# Nanobody edits against the dipeptidase PepE

The target is PepE, a dipeptidase from Enterobacteriaceae that cleaves dipeptides beginning with aspartate. The chain modelled here may be only one domain of it.

Target sequence: MELLLLSNSTLPGKAWLEHALPLIANQLNGRRSAVFIPFAGVTQTWDEYTDKTAEVLAPLGINVTGIHRVADPLAAIEKAEIIIVGGGNTFQLLKESRERGLLAPMADRVKRGALYIGWSARSERAHV

The binder is a nanobody, numbered sequentially along the chain shown.

Starting nanobody: QVQLQESGGGLVQAGGSLRLSCAASGITVSSVILAWYRQTPGKQRERIAIIFRGGETFYVDSVKGRFTISRDDAKNTMYLQMNSLIPEDTAVYYCNLARLRGTSVLTFWGRGTQVTVSS

The site on the target is largely greasy. One helix offers Leu21, Pro22 and Ala25, with Glu18 at its edge. A second stretch offers Val56, Pro59 and Leu60, with Glu55 beside them. Loops containing Ala15 and Gly61 border the patch.

Everything below about structure or binding is computed, not measured. Each design is compared with the template, the best design so far, and its edits join the template only if binding is predicted to improve.

## F52V + T103V

In the template, Phe52 lies against the target's Leu21, Pro22, Ala25 and Leu60, while Thr103 packs against Trp16 and Lys52. Both become valine.

Q: Does the F52V + T103V variant lose affinity for the target?

A: Yes, a large loss is predicted, and the template stands. The model finds no reliable pose for the pair. Valine is much smaller than phenylalanine and probably fills the greasy patch poorly, though the two edits can't be separated.

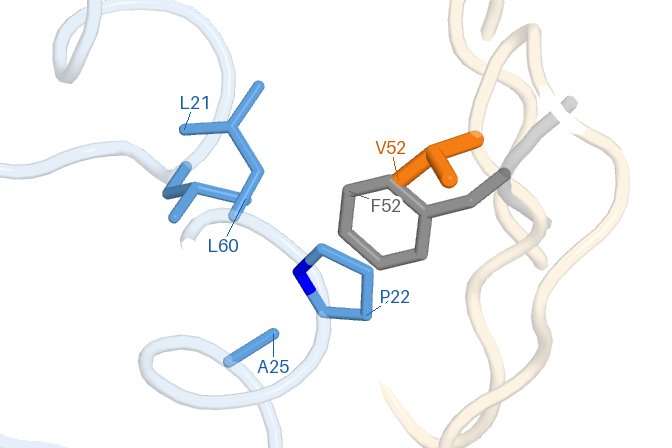
F52V, with the old side chain in gray, the new one in orange and the target's Leu21, Pro22, Ala25 and Leu60 in blue. Only one of the repeated predictions is pictured each time, with dashes for its possible hydrogen bonds; the text goes by what most predictions agree on, which may be fewer bonds.

## I33F + R101F

Ile33 only grazes the target's Leu21, and Arg101 only grazes Ala15. Both become phenylalanine.

Q: Should I33F + R101F go into the affinity-maturation round?

A: No; the pair is predicted to weaken binding, and the template is unchanged. No dependable pose emerges, so there are no new contacts to read. Two bulky rings may simply be hard to fit here.

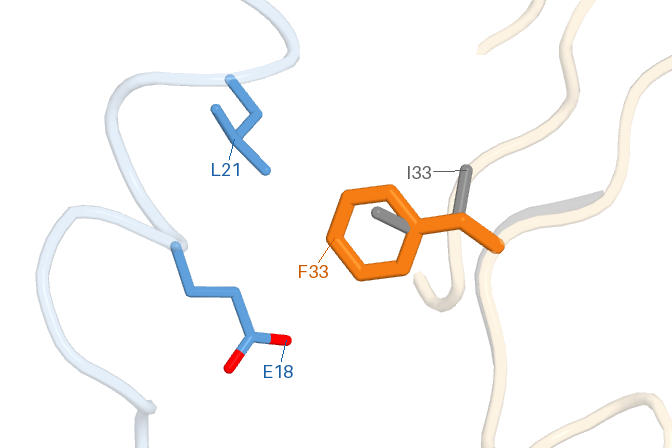
I33F, near the target's Glu18 and Leu21.

## I50Y

Ile50 makes light contact with the target's Pro59 and Leu60. The edit swaps it for tyrosine.

Q: Is the I50Y variant predicted to be an improvement on the template?

A: No, it is predicted to be a big step backward, so Ile50 stays. The model loses its grip on the binding pose. Tyrosine is larger and carries a polar hydroxyl, and either feature could be unwelcome beside these greasy residues.

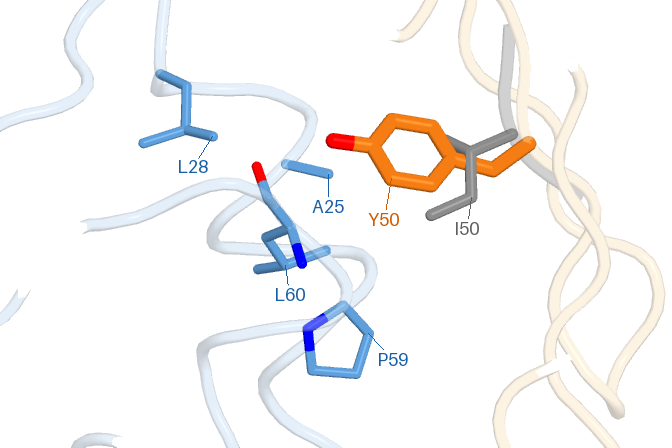
I50Y, near the target's Ala25, Leu28, Pro59 and Leu60.

## I33F + G102R

I33F returns with a new partner. Gly102 shares a backbone-to-backbone hydrogen bond with the target's Trp16, and here it becomes arginine.

Q: If you tried I33F + G102R in the binder, what outcome for binding would you anticipate?

A: A steep decline, according to the prediction; neither edit is kept. Again no trustworthy pose appears. Arginine is far bulkier than glycine and may disturb the close approach to Trp16, but I33F could share the blame.

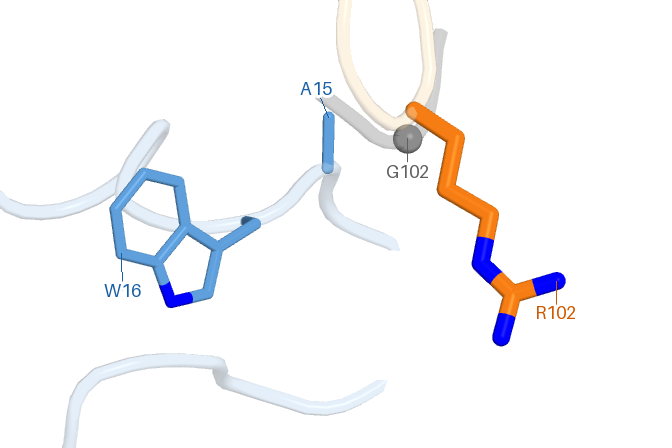
G102R, near the target's Ala15 and Trp16.

## L100N

Leu100 packs against the target's Ala15 and Glu18. Asparagine takes its place.

Q: Does the L100N variant lose affinity for the target?

A: Yes, heavily, by prediction, and the template keeps its leucine. The pose can't be modelled with confidence. Asparagine is polar, so it likely pays a cost for being buried where leucine sat comfortably.

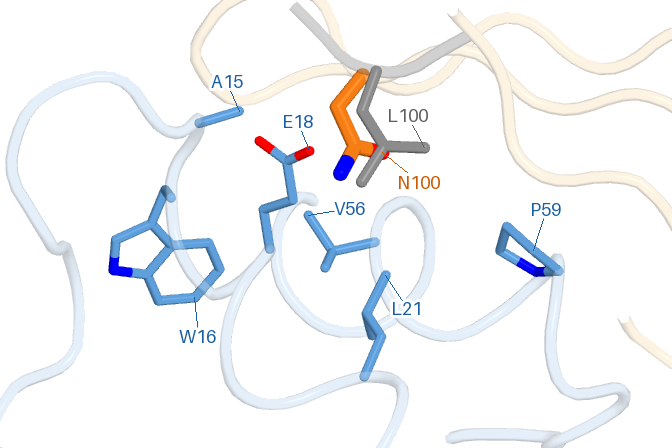
L100N, near the target's Ala15, Trp16, Glu18, Leu21, Val56 and Pro59.

## L100Q

The same leucine, with the same contacts to Ala15 and Glu18, now becomes glutamine, which is longer than asparagine.

Q: Should L100Q go into the affinity-maturation round?

A: No; it is predicted to undermine binding severely, and Leu100 remains. The model is again unsure how the binder would sit. The extra length doesn't rescue the design, which suggests that polarity is the problem.

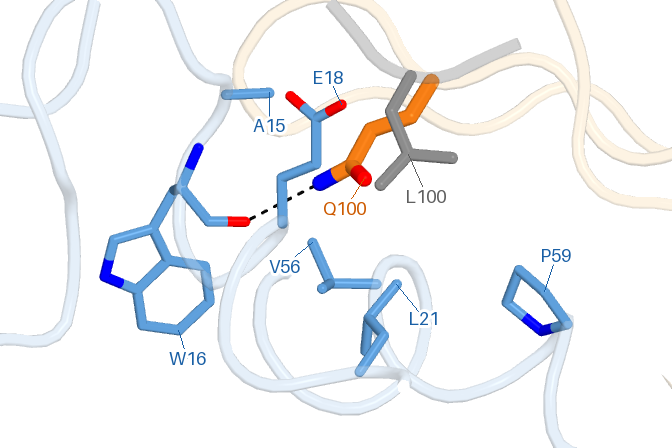
L100Q, near the target's Ala15, Trp16, Glu18, Leu21, Val56 and Pro59.

## V105T

Val105 packs against the target's Glu55 and Val56, and its backbone hydrogen-bonds to Glu55. Threonine is close to valine in size but has a hydroxyl.

Q: Is the V105T variant predicted to be an improvement on the template?

A: No, the two are predicted to be roughly equal, so the template stays as it was. Thr105 keeps the backbone bond, adds a side-chain hydrogen bond to the backbone of Glu55, and packs on Pro59 instead of Val56. The added bond may be offset by the less greasy side chain.

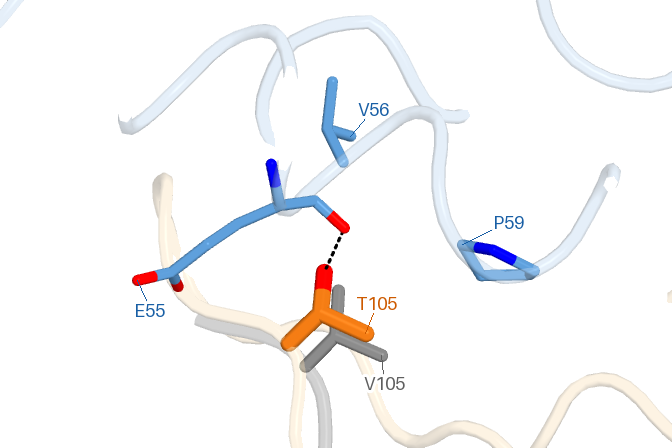
V105T, near the target's Glu55, Val56 and Pro59.

## R53P + V105L

Arg53 forms a salt bridge with the target's Glu18 and hydrogen-bonds to the backbone of Gly13, but sits close to Lys14, which has the same charge. It becomes proline. Val105, with the contacts just described, becomes leucine.

Q: If you tried R53P + V105L in the binder, what outcome for binding would you anticipate?

A: An improvement, by prediction, and both edits join the template. Pro53 merely brushes Glu18. Leu105 keeps its backbone bond to Glu55 and packs on Glu55 and Pro59. Nearby, Ile33 now packs on Pro59, and Leu100 trades Ala15 for Val56. Greater greasy contact may outweigh the lost salt bridge, but the edits came together.

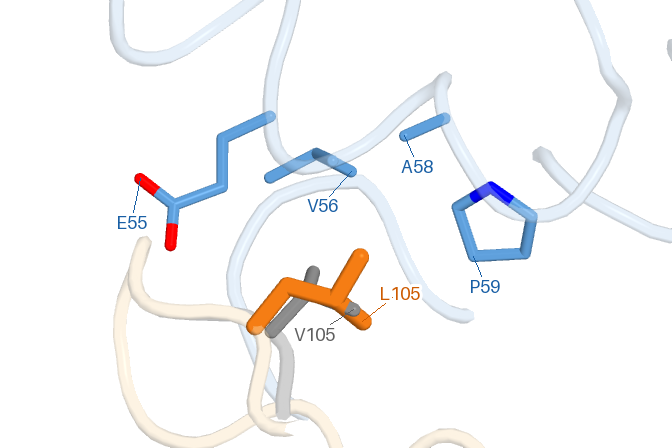
V105L, near the target's Glu55, Val56, Ala58 and Pro59.

## F52N

Phe52 still rests on the target's Leu21, Pro22, Ala25 and Leu60. This edit replaces it with asparagine.

Q: Does the F52N variant lose affinity for the target?

A: Yes, a large loss is predicted, and Phe52 is retained. No convincing pose is found. A small polar side chain is a poor substitute for an aromatic ring on a greasy surface.

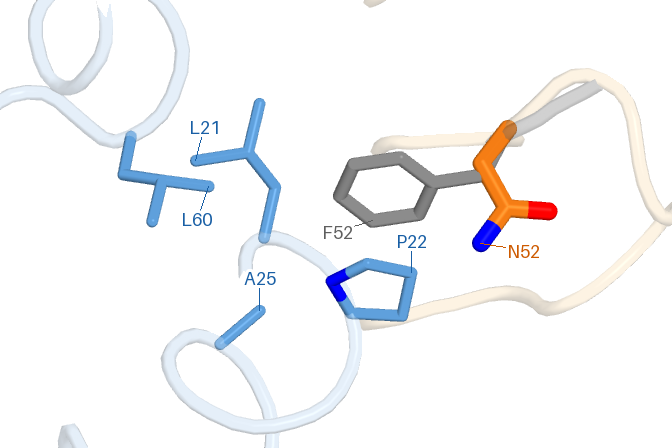
F52N, laid onto the earlier design's pose, near the target's Leu21, Pro22, Ala25 and Leu60.

## F58T + T103W

Phe58 packs on the target's Pro22, Ala25 and Asn26 and becomes threonine. Thr103, against Trp16 and Lys52, becomes tryptophan.

Q: Should F58T + T103W go into the affinity-maturation round?

A: No; binding is predicted to suffer badly, and neither edit is kept. Thr58 holds on to Ala25 alone, while Trp103 touches the same two residues as before. The shrunken contact at 58 is a plausible cause, though not an isolated one.

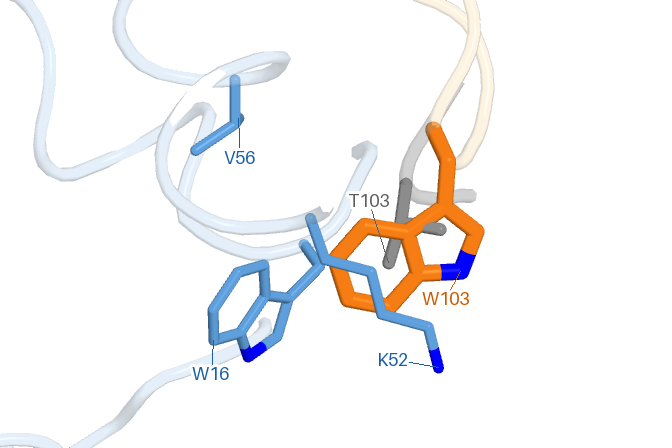
T103W, near the target's Trp16, Lys52 and Val56.

## S104G

Ser104 makes only slight contact with the target's Glu55. Glycine removes its side chain.

Q: Is the S104G variant predicted to be an improvement on the template?

A: Yes, an improvement is predicted, and Gly104 enters the template. Gly104 still just skims Glu55. Tyr37 gains packing on Gly61, but Gly102 loses its backbone bond with Trp16, and Thr103 loses its packing on Trp16 and Lys52. On balance the contacts don't explain the gain; glycine's flexibility may help the loop settle.

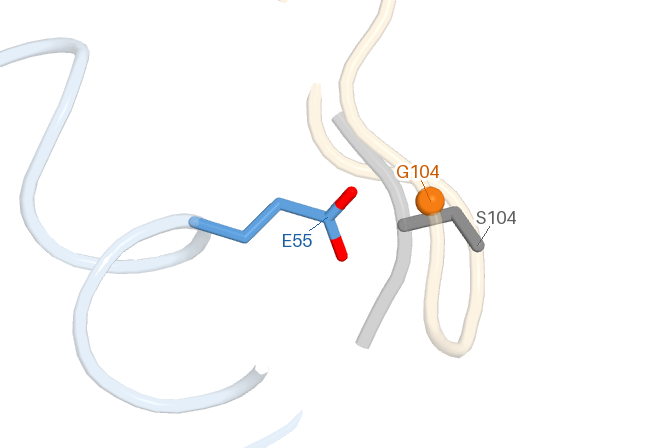
S104G, near the target's Glu55.

## S30R

Ser30 has no steady contact with the target. It becomes arginine.

Q: If you tried S30R in the binder, what outcome for binding would you anticipate?

A: A decline is predicted, so Ser30 stays. Arg30 finds no steady contact either. The one listed loss is elsewhere, in Leu105's backbone bond to Glu55, and how the edit would cause it is unclear.

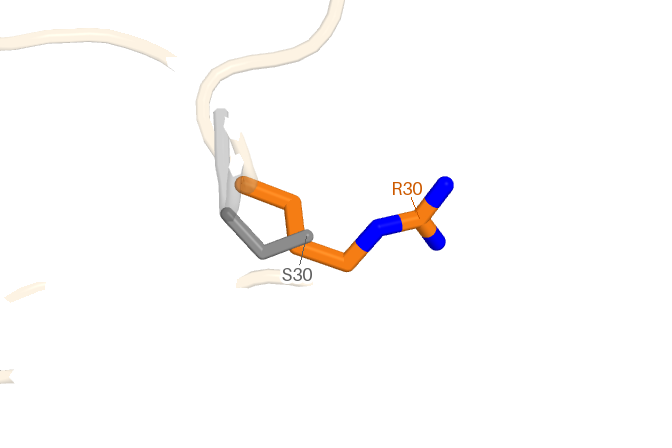
S30R, with no target residue close enough to be drawn.

## L34M + T103D

Leu34 has no steady contact with the target, and Thr103 now only lightly meets Lys52 and Glu55. They become methionine and aspartate.

Q: Does the L34M + T103D variant lose affinity for the target?

A: Yes, a loss is predicted, and the template is unchanged. Neither new residue makes steady contact, and Leu105's backbone bond to Glu55 disappears again. Aspartate's negative charge may sit badly near Glu55, but the pairing leaves that open.

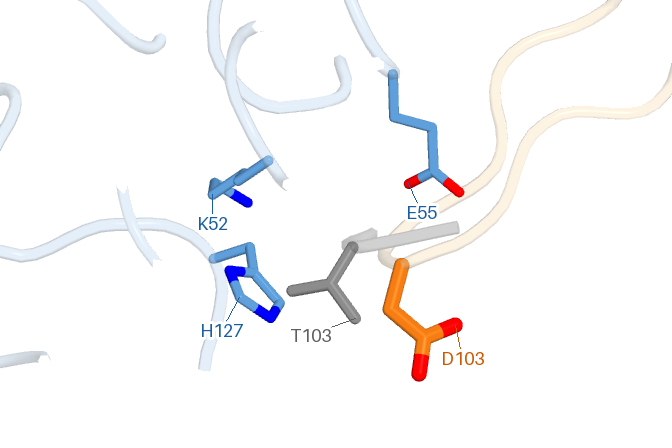
T103D, near the target's Lys52, Glu55 and His127.

## F58Y + L100P

Phe58 covers the target's Pro22, Ala25 and Asn26, and Leu100 packs on Glu18 and Val56. They become tyrosine and proline.

Q: Should F58Y + L100P go into the affinity-maturation round?

A: No; a severe loss of binding is predicted, and both old residues remain. The modelled pose is not reliable. Proline is rigid and smaller than leucine, which may hurt the loop, but tyrosine's part can't be ruled out.

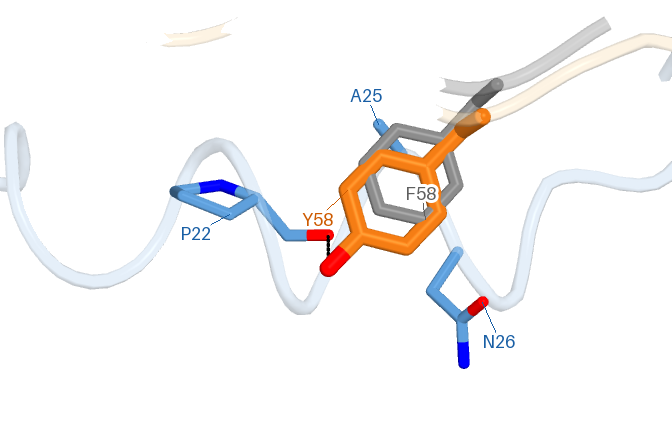
F58Y, near the target's Pro22, Ala25 and Asn26.

## G102D + T107N

Gly102 lightly meets the target's Ala15 and Trp16, and Thr107 has no steady contact. They become aspartate and asparagine.

Q: Is the G102D + T107N variant predicted to be an improvement on the template?

A: Yes, it is predicted to be better, and both edits are carried forward. Asp102 barely reaches Ala15, and Asn107 touches nothing steadily. The binder's Asp61 gains a hydrogen bond to the target's Asn29, while Leu105 loses its backbone bond to Glu55. That bond therefore seems dispensable, and the direct contacts don't account for the gain.

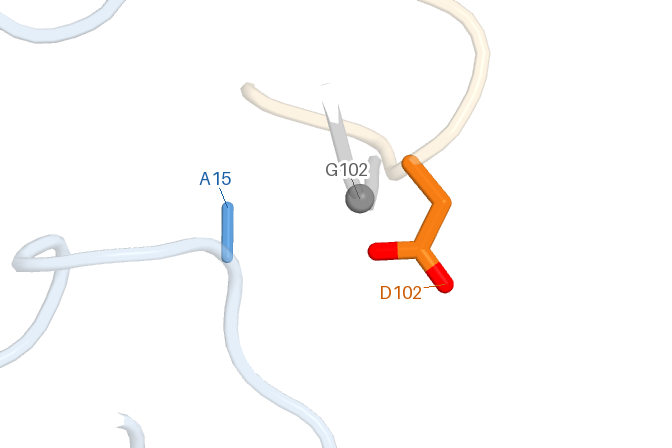
G102D, near the target's Ala15.

## F52Y

Phe52 now packs on the target's Leu21, Pro22 and Ala25. Tyrosine keeps the ring and adds a hydroxyl.

Q: If you tried F52Y in the binder, what outcome for binding would you anticipate?

A: A sharp decline, by prediction, so the phenylalanine stays. The model can't place the variant confidently. Since the ring is retained, the added polar group is the likely burden.

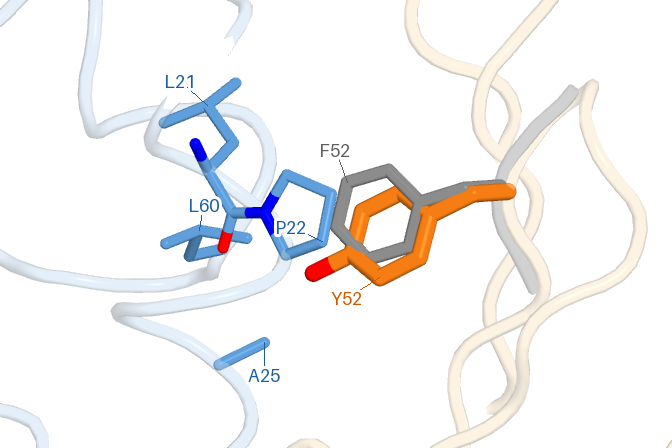
F52Y, laid onto the earlier design's pose, near the target's Leu21, Pro22, Ala25 and Leu60.

## D102N + L105V

Asp102 barely reaches the target's Ala15 and becomes asparagine. Leu105 packs on Glu55 and Pro59 and returns to the starting valine.

Q: Does the D102N + L105V variant lose affinity for the target?

A: Yes, a large loss is predicted, and neither edit is adopted. Yet Asn102 gains a hydrogen bond to the backbone of Trp16, and Val105 regains its backbone bond to Glu55. Against that, Val105 and Ile33 both lose Pro59, and Tyr37 leaves Gly61. Lost greasy packing may matter more than the added bonds.

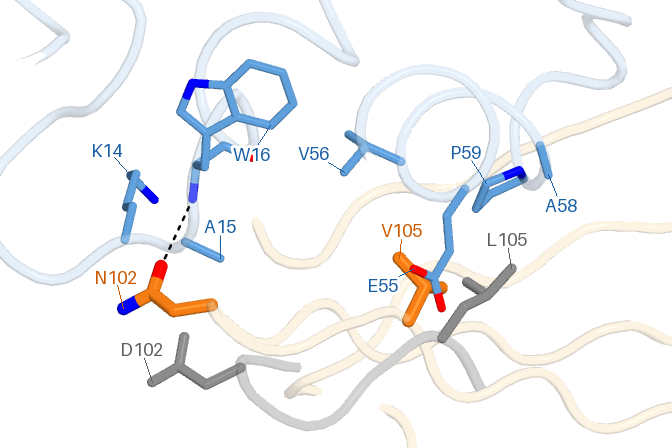
D102N and L105V, near the target's Lys14, Ala15, Trp16, Glu55, Val56, Ala58 and Pro59.

## F52L + L100R

Phe52 packs on the target's Leu21, Pro22 and Ala25, and Leu100 on Glu18, Leu21, Val56 and Pro59. They become leucine and arginine.

Q: Should F52L + L100R go into the affinity-maturation round?

A: No; binding is predicted to drop steeply, and the template stands. No firm pose results. Arginine could in principle pair with Glu18, but its charge is a poor match for the greasy neighbors; losing the ring at 52 may also contribute.

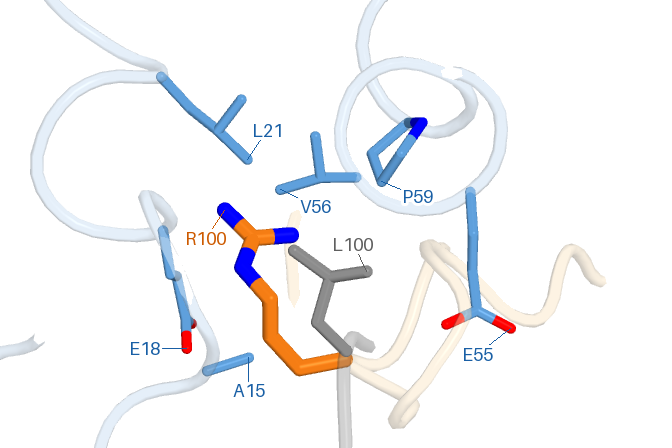
L100R, laid onto the earlier design's pose, near the target's Ala15, Glu18, Leu21, Glu55, Val56 and Pro59.

## The final design

The best design carries R53P, V105L, S104G, G102D and T107N, and is predicted to bind far better than the starting nanobody.

Final nanobody: QVQLQESGGGLVQAGGSLRLSCAASGITVSSVILAWYRQTPGKQRERIAIIFPGGETFYVDSVKGRFTISRDDAKNTMYLQMNSLIPEDTAVYYCNLARLRDTGLLNFWGRGTQVTVSS

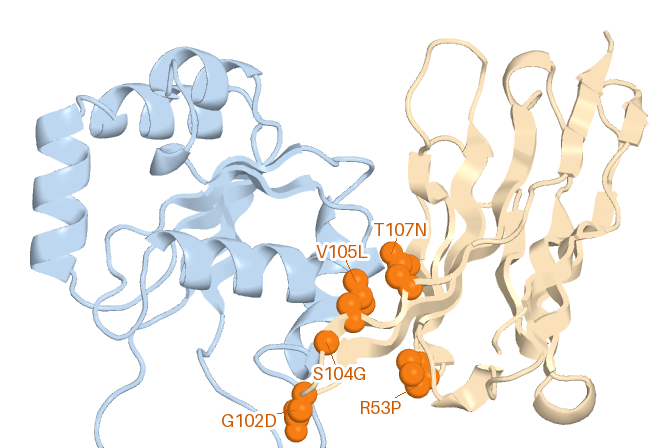
The whole final complex, with the target in pale blue, the binder in pale orange and the side chains that differ from the start as orange spheres.

## What this target wants from a binder

The predictions favor a greasy core. Position 52 wants phenylalanine: asparagine and tyrosine each fail alone, and valine and leucine fail in pairs. Position 100 wants leucine, since asparagine and glutamine fail alone and proline and arginine fail in company. Phenylalanine at 58 looks valuable too, though its replacements were only tried alongside other edits. Ile50 is best not enlarged to tyrosine.

At 105, threonine merely matches valine, while leucine appears in a better pair and its removal in a worse one, so leucine is a reasonable but unproven preference. Glycine at 104 is favored on its own evidence. Aspartate at 102 and proline at 53 are supported only as parts of pairs.

What to avoid is polarity or charge in the greasy core, and arginine at 30. Nor should hydrogen bonds be counted as guarantees: here, a design can gain them and still be predicted to bind worse.